# Shaping a nanobody against a Hymenobacter DUF3108 protein

The target is a DUF3108 domain-containing protein from Hymenobacter: MNRFLTFALPRPALLLGGALLALTSCSTTSRISMQVPAQLSAAAPLPVTGKQGFRHSYQFGEFATAQVKQGWFSTAAWSWGNAAGGWLPAPVWFDQTRARQKSSFTMQPVGGTAWEAQCAFFAHSDDLRLSPTPNSNVGVTLFSEELYSSIIKAPNQPTWQLILESKNQLGDRPQFARGTLSNGDSVLQVRPIAQLLRRDGRPMTLPFGVPVGYEFARPDGSVVAAVELMGRGRVWVAPTLTPAVKGPVAAALTAMLIHQQRM

The starting nanobody is: QVQLVESGGGLVQAGGSLRLSCAASGIISRIYLMGWYRQAPGKERELVAGILVVTGTRYYADSVKGRFTISRDNAKNTVYLQMNSLKPEDTAVYYCAALDRYTLDFDYWGQGTQVTVSS

Computed backbone of the complex, before any changes:
Amino acid sequence: MNRFLTFALPRPALLLGGALLALTSCSTTSRISMQVPAQLSAAAPLPVTGKQGFRHSYQFGEFATAQVKQGWFSTAAWSWGNAAGGWLPAPVWFDQTRARQKSSFTMQPVGGTAWEAQCAFFAHSDDLRLSPTPNSNVGVTLFSEELYSSIIKAPNQPTWQLILESKNQLGDRPQFARGTLSNGDSVLQVRPIAQLLRRDGRPMTLPFGVPVGYEFARPDGSVVAAVELMGRGRVWVAPTLTPAVKGPVAAALTAMLIHQQRM
Amino acid sequence: QVQLVESGGGLVQAGGSLRLSCAASGIISRIYLMGWYRQAPGKERELVAGILVVTGTRYYADSVKGRFTISRDNAKNTVYLQMNSLKPEDTAVYYCAALDRYTLDFDYWGQGTQVTVSS
């Protein structure tokens, strides 16, 4: 064996300089997990696997994707000055930003029905900006909106639609996406999960309440599926779901992973 | 990876103003949220302001609301913190930080810039 000494000399050397910053990163990434809804605590988590990079694929439990396509993530922005003081230099600008992306995939259980998903993302923001001096750039978001939708279809099955929306207005705390997965007769509420657990079981949240996953619940409040969006992801599915519901749910979970992990 | 470089710190009298800048480079599509943390001597690090990259939605801690304004120049991938009506309790090292879209963790940090507000 070659003596490539990994000179990782001892831990004292690792404490020099940036140890505090490194500990902060390590604490958040290595010691925390999404709090799983209690109704799913008996279900074994399904780790999300598959190829990363250019050839994306997503696999968990019996499900695997095919033909994952992500369209161009495009943005457009417009700005114009509102000369509220007449012909003086415009001290106020109005900015509009839009973003769009389309994606698609097929999600199929082994030996089961293939579900096709067509997904669309839209975001819009209206901002007011003041630049009374070159070094003063004061901006506020008046309104912002995100819409995510996925149409989920299979032969001889009702069409399902995932709709997630968030709207934010000046003065409010950030609101994150929520919505429904439905086929017109059945509906599941799709709700953000912001609660994390440290390794010792203590609860925490990310700043702003940024969600780390989502749960799918019936109108009666029973939770039937969840997804953790951190890292590669994990999935929980209630064993009581029929194949006719489990397929669309799996496709919806996958759509959310693809959207979160966009390239 | 993503690299964050802060600038604009310094010494200022109470009631004065400073503008911090944070330029992001590298794989910009990884960034979900950018924000500013500060750490005063003997205190824990606190988030003072943040901005969601795609929508521009902004958040402020109560202690700075109305005095600090966060903004972003998308073309330059740069976030600014305008700090007005500065108080001695605003004295701290200010860090730019970014939340990674895939890990949902603050994986990227700047080196920090000192802000000192004299009474």
């Amino acid at each position: 064996m070659n003596r490539f000494l990994t000179f990782a000399l001892p831990r004292p050397a690792l404490l020099l300089g940036g140890a505090l910053l490194a500990l902060t990163s390590c604490s958040t990434t290595s010691r925390i997990s999404m709090q799983v809804p209690a109704q799913l605590s008996a279900a074994a988590p399904l780790p999300v696997t598959g190829k990363q990079g250019f050839r994306h694929s997503y696999q968990f439990g019996e499900f695997a994707t095919a033909q994952v396509k992500q369209g161009w993530f495009s943005t457009a922005a417009w700005s114009w000055g509102n000369a509220a003081g007449g012909w003086l230099p415009a001290p106020v600008w109005f900015d509009q930003t839009r973003a769009r992306q389309k994606s698609s995939f097929t999600m199929q259980p082994v030996g089961g029905t293939a579900w096709e998903a067509q997904c669309a993302f839209f975001a819009h923001s209206d901002d007011l900006r003041l630049s009374p001096t070159p070094n003063s750039n004061v901006g506020v978001t008046l309104f912002s909106e995100e819409l995510y939708s996925s149409i989920i279809k299979a032969p001889n099955q009702p069409t399902w639609q995932l709709i997630l929306e968030s709207k934010n207005q000046l003065g409010d705390r950030p609101q994150f996406a929520r919505g429904t997965l439905s086929n017109g007769d059945s509906v599941l509420q799709v709700r953000p999960i912001a609660q994390l657990l440290r390794r010792d079981g203590r609860p925490m949240t990310l700043p702003f309440g940024v969600p780390v996953g989502y749960e799918f619940a019936r109108p009666d409040g029973s939770v039937v599926a969840a997804v953790e969006l951190m890292g590669r992801g994990r999935v929980w599915v209630a064993p009581t779901l029929t194949p006719a519901v489990k397929g669309p749910v799996a496709a919806a979970l996958t759509a959310m992973l693809i959207h979160q992990q966009r390239m | 990876q993503v690299q964050l470089v802060e600038s604009g710190g310094g010494l200022v009298q109470a009631g004065g103003s400073l503008r911090l800048s944070c330029a992001a480079s590298g794989i910009i599509s990884r960034i979900y949220l950018m924000g500013w943390y500060r750490q005063a001597p003997g205190k824990e690090r606190e988030l003072v302001a943040g901005i969601l990259v795609v929508t521009g939605t902004r958040y402020y801690a109560d202690s700075v609301k109305g005095r600090f304004t966060i903004s972003r120049d998308n073309a330059k991938n740069t976030v600014y913190l305008q700090m007005n009506s500065l108080k001695p309790e605003d004295t701290a090292v200010y860090y730019c930080a970014a939340l990674d879209r895939y890990t949902l963790d603050f994986d990227y940090w700047g080196q920090g810039t000192q802000v000192t507000v004299s009474s």

The site centres on a hydrophobic stretch of the target, with Leu206, Pro207, Phe208 and Val210 in a loop and Val212 on a strand. All three of the nanobody's binding loops, CDR1 to CDR3, touch it. CDR2 also reaches the target's Pro174, Phe176 and the strand around Thr141, while CDR3 meets its Leu229 to Gly231 and Gln260 to Arg262.

All structures and outcomes here are computed rather than measured, with binding changes reflecting how a prediction model rates each interface. Each variant is compared with the baseline, the best design so far.

## 1. What do tyrosine 32 to serine and glycine 50 to isoleucine do?

Together they are predicted to weaken binding greatly. In the baseline, Tyr32 in CDR1 rests against the target's Val210, and Gly50 in CDR2 just grazes its Phe208. The variant cannot be placed reliably, so lost aromatic packing and crowding by isoleucine are both possible causes.

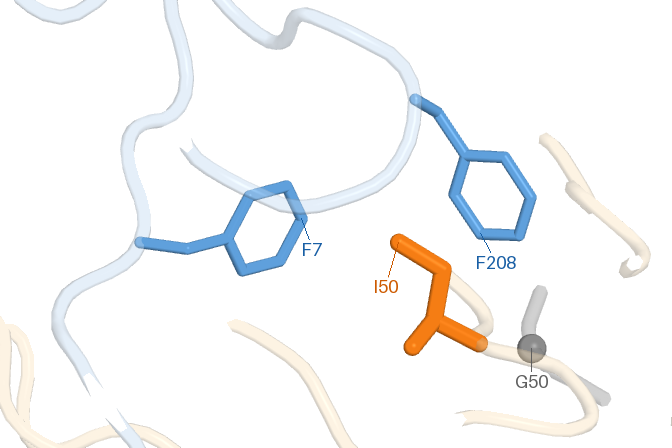
Glycine 50 to isoleucine, with the old residue gray, the new one orange and the target's Phe7 and Phe208 blue. In every panel, a dashed line is a polar contact in that particular model; the discussion ignores those that don't recur across predictions.

## 2. How about glycine 56 to aspartate with arginine 101 to tyrosine?

The modelled interface deteriorates sharply. Both original residues form backbone hydrogen bonds, Gly56 in CDR2 to the target's Thr141 and Arg101 in CDR3 to its Gln260. Arg101 also sits near the target's positive Arg262, but any relief from removing that repulsion fails to rescue the pair. With no dependable pose, the cause stays open.

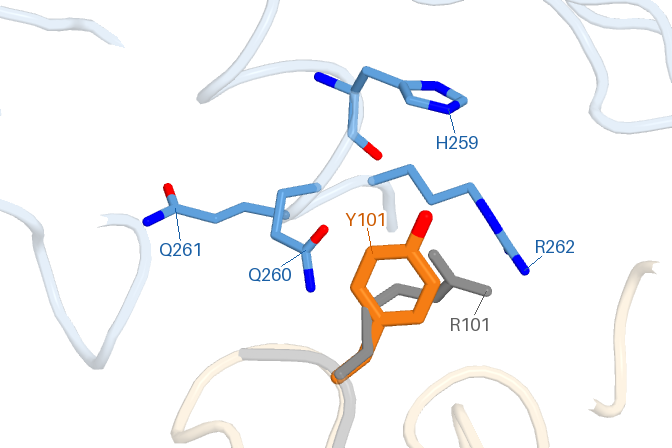
Arginine 101 to tyrosine, laid onto the baseline pose beside the target's His259 to Arg262.

## 3. What follows from tyrosine 32 to asparagine and tyrosine 102 to leucine?

The pair is predicted to be very harmful. The binder gives up two rings, one against the target's Val210 and the other, in CDR3, against its Gln261. Smaller side chains may cover these surfaces poorly, though no reliable pose emerges to confirm it.

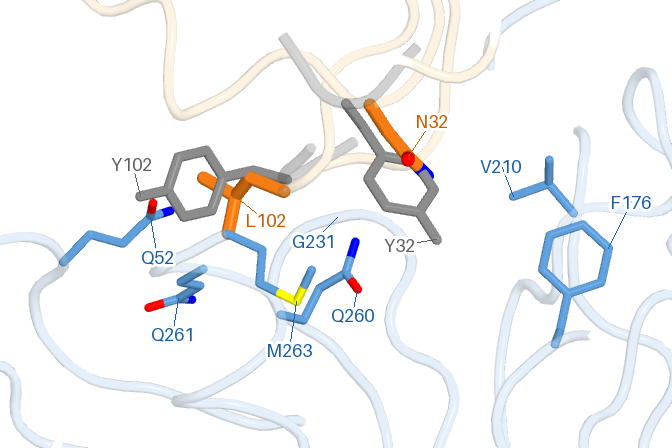
Tyrosine 32 to asparagine and tyrosine 102 to leucine, with target residues including Val210, Gly231 and Gln261.

## 4. How do arginine 58 to histidine and leucine 104 to isoleucine fare?

They are predicted to weaken binding, so the starting design remains the baseline. Arg58 in CDR2 lies along the target's Val140 and hydrogen-bonds to its Thr141, while Leu104 in CDR3 sits among its Val212, Leu229 and Met230. Histidine has less reach, and isoleucine branches closer to the backbone. Either could spoil the fit, but the variant's placement is too uncertain to tell.

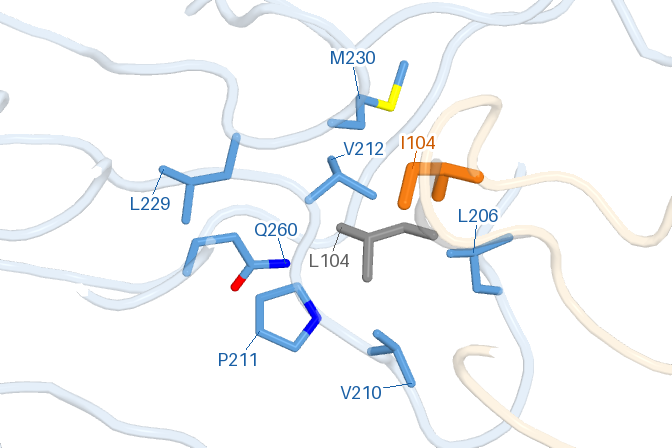
Leucine 104 to isoleucine, with target residues including Val212, Leu229 and Met230.

## 5. What about leucine 33 to isoleucine with leucine 104 to phenylalanine?

The modelled interface improves, and both replacements enter the baseline. In CDR1, Ile33 meets the target's Phe208 as leucine does. Phe104 keeps the contacts with the target's Val212, Leu229 and Met230 and adds Leu206 and Gln260. The larger ring plausibly fills this mostly hydrophobic pocket better, although neither replacement is tested alone.

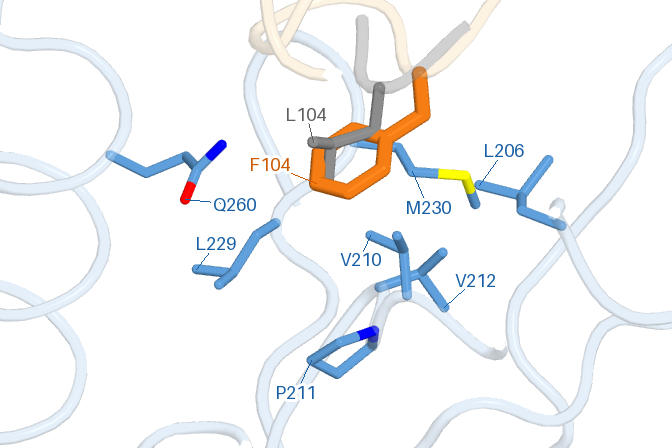
Leucine 104 to phenylalanine, with target residues including Leu206, Val212, Met230 and Gln260.

## 6. What happens with tyrosine 102 to phenylalanine and phenylalanine 104 to leucine?

Predicted binding falls steeply. In this baseline, Tyr102 hydrogen-bonds to the target's Gln52 and to the backbone of its Gly231 and Arg232. The variant removes the tyrosine hydroxyl along with the newly added ring at 104, and finds no convincing pose. Lost polar bonding and a less filled pocket may both contribute.

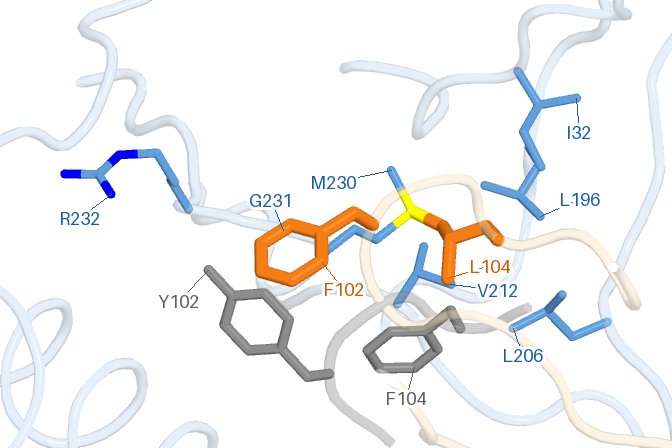
Tyrosine 102 to phenylalanine and phenylalanine 104 to leucine, with target residues including Leu206, Val212, Gly231 and Arg232.

## 7. What does glycine 50 to proline do?

It is predicted to strengthen binding and is carried forward. Where glycine only brushes the target's Phe208, proline sits against it. Elsewhere, the binder's framework Asp73 gains a hydrogen bond to the target's Asn137. Proline's compact ring probably adds nonpolar contact without much bulk, and may also steady the start of CDR2.

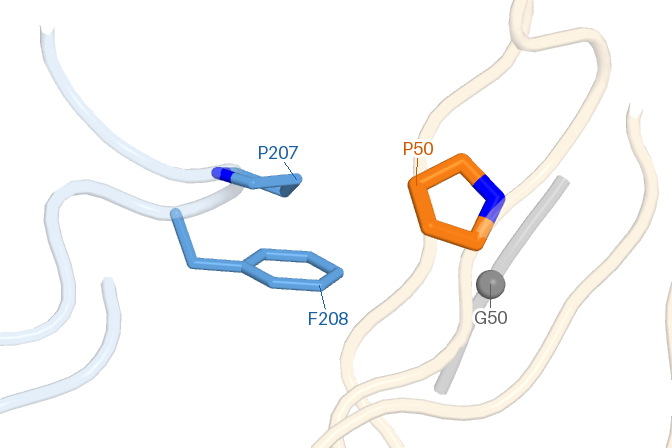
Glycine 50 to proline beside the target's Pro207 and Phe208.

## 8. How do proline 50 to glycine and tyrosine 102 to phenylalanine compare?

The modelled interface deteriorates. The pose shifts, Gly50 again hardly reaches the target's Phe208, and the binder's Ile33 loses contact with the target's Pro207. Phe102 keeps the backbone bond to the target's Gly231 and lies against its Gly231, Arg232 and Gln261. Losing proline is a likely cause given variant 7, but the hydroxyl's own worth remains unresolved.

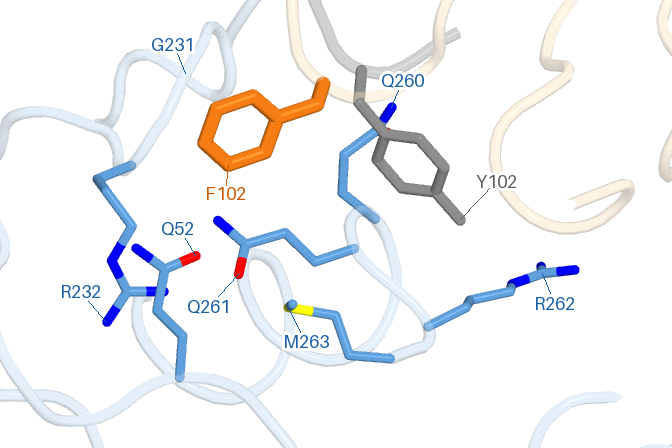
Tyrosine 102 to phenylalanine, with target residues including Gln52, Gly231, Arg232 and Gln261.

## 9. What comes of arginine 30 to threonine?

This replacement is predicted to be harmful. Arg30 in CDR1 only skims the target's last residue, Met263. Threonine makes no consistent contact, and the pose shifts. Arginine's length or charge may help orient the binder, but so faint a contact does not fully explain the result.

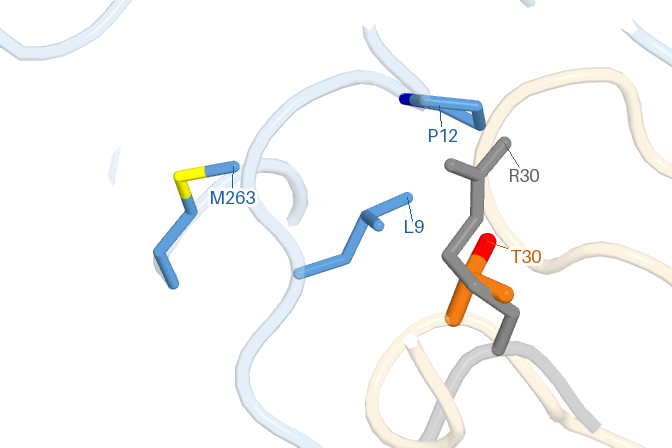
Arginine 30 to threonine, with the target's Leu9, Pro12 and Met263.

## 10. What about proline 50 to threonine with arginine 101 to lysine?

Binding is predicted to weaken greatly, and the variant has no trustworthy pose. Threonine puts a polar, branched side chain where proline meets the target's Phe208. Lysine keeps the positive charge near the target's Arg262 but lacks arginine's flat guanidinium group. Their effects cannot be separated.

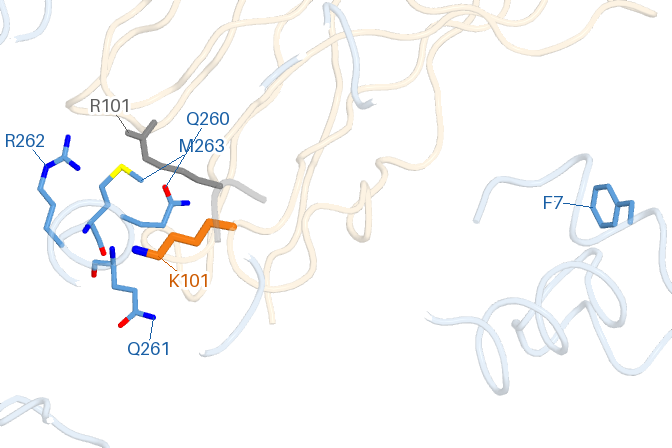
Arginine 101 to lysine, with the target's Phe7 and Gln260 to Met263.

## 11. How does threonine 55 to asparagine fare?

It is predicted to weaken binding. In the baseline, Thr55 in CDR2 fits against the target's Asn168. Asparagine makes only glancing contact with that residue and the target's Thr141 and Ser144, and the binder's Asp73 loses its bond to the target's Asn137. Threonine's compact, methyl-bearing side chain seems to suit these strands better than an amide.

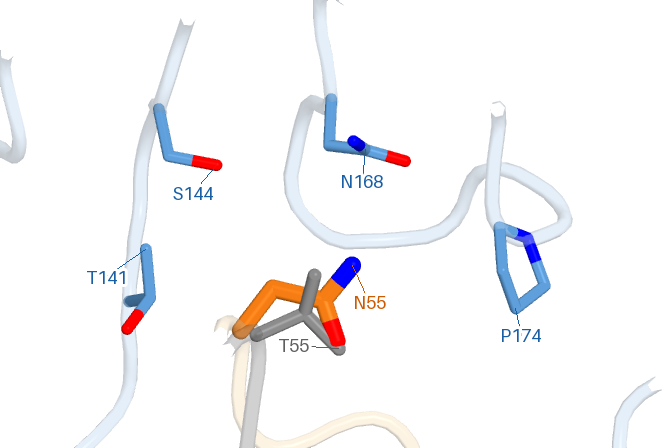
Threonine 55 to asparagine, with the target's Thr141, Ser144, Asn168 and Pro174.

## 12. What do tyrosine 59 to tryptophan and aspartate 105 to glycine do?

The pair is predicted to be helpful, and both join the baseline. Trp59 in CDR2 keeps tyrosine's contact with the target's Phe208. In CDR3, Asp105 forms a salt bridge with the target's Arg31, whereas Gly105 has no lasting contact. A broader ring or a more flexible loop may outweigh the lost bridge, but the contacts do not settle which.

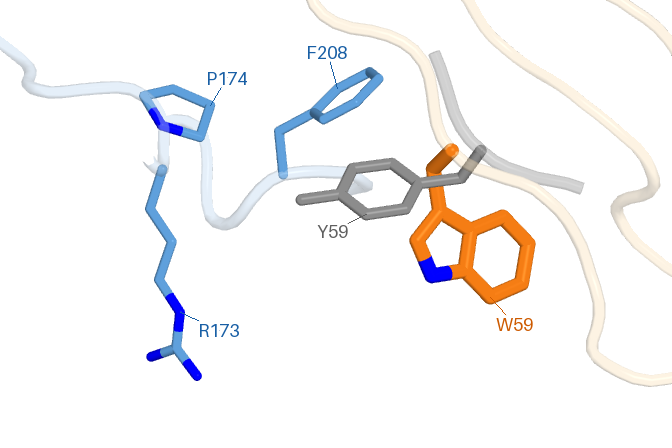
Tyrosine 59 to tryptophan, with the target's Arg173, Pro174 and Phe208.

## 13. What follows from tyrosine 32 to aspartate and threonine 57 to serine?

The modelled interface deteriorates sharply, and the binder adopts a different pose. In the baseline, Tyr32 covers the target's Val210, and Thr57 in CDR2 touches its Pro174 and Phe208. Now Asp32 forms a salt bridge with the target's Arg262, and Ser57 hydrogen-bonds to its Ser144. These polar links apparently cannot repay the lost hydrophobic packing.

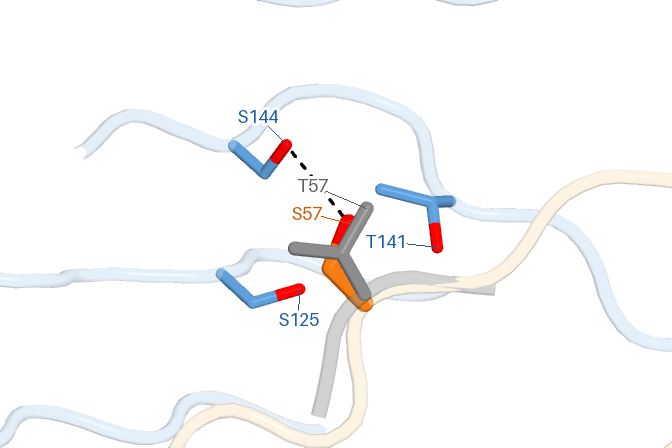
Threonine 57 to serine, with the baseline binder laid onto the new pose near the target's Ser125, Thr141 and Ser144.

## 14. What does proline 50 to tyrosine do?

It is predicted to be very harmful, so proline stays. Tyrosine reaches the target's Pro207 as well as Phe208, and the binder's Asn74 gains a hydrogen bond to the target's Asp127. However, the pose shifts, and the binder's Leu47 and Leu99 lose the target's Pro207 and Leu206, respectively. The bulky ring probably wins its contact by displacing its neighbours.

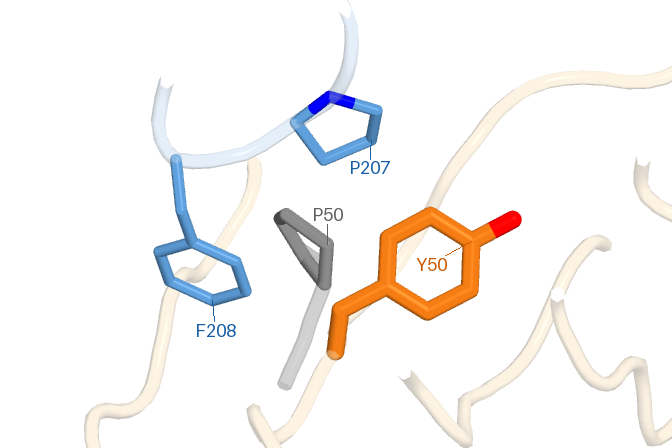
Proline 50 to tyrosine beside the target's Pro207 and Phe208.

## What does this target want from a binder?

The best design overall is variant 12: QVQLVESGGGLVQAGGSLRLSCAASGIISRIYIMGWYRQAPGKERELVAPILVVTGTRWYADSVKGRFTISRDNAKNTVYLQMNSLKPEDTAVYYCAALDRYTFGFDYWGQGTQVTVSS

It carries Ile33, Pro50, Trp59, Phe104 and Gly105. Its modelled interface is far better than the starting one, though predicted with only moderate confidence.

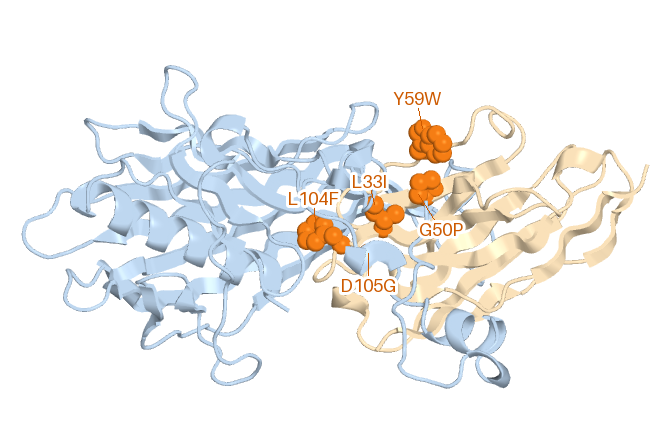
The final complex, with the target pale blue, the binder pale orange and side chains that differ from the start as orange spheres.

The predictions favor a close hydrophobic fit around the target's Leu206 to Val212. The binder's Ile33, Pro50, Leu52, Thr57 and Trp59 surround the target's Phe208, while its Leu47, Leu99 and Phe106 cover the target's Leu206 and Pro207. Compact proline at binder position 50 is the only gain shown by a lone replacement. Phenylalanine at 104 and tryptophan at 59 are each favored as part of a pair.

Around that core, the predictions favor keeping the binder's Arg30 and Thr55. They also lean toward its aromatic Tyr32 and Tyr102 and long Arg58 and Arg101, though these are only ever replaced in pairs. They argue against a bulky ring at position 50, and against trading nonpolar packing for polar contacts that come with a changed pose.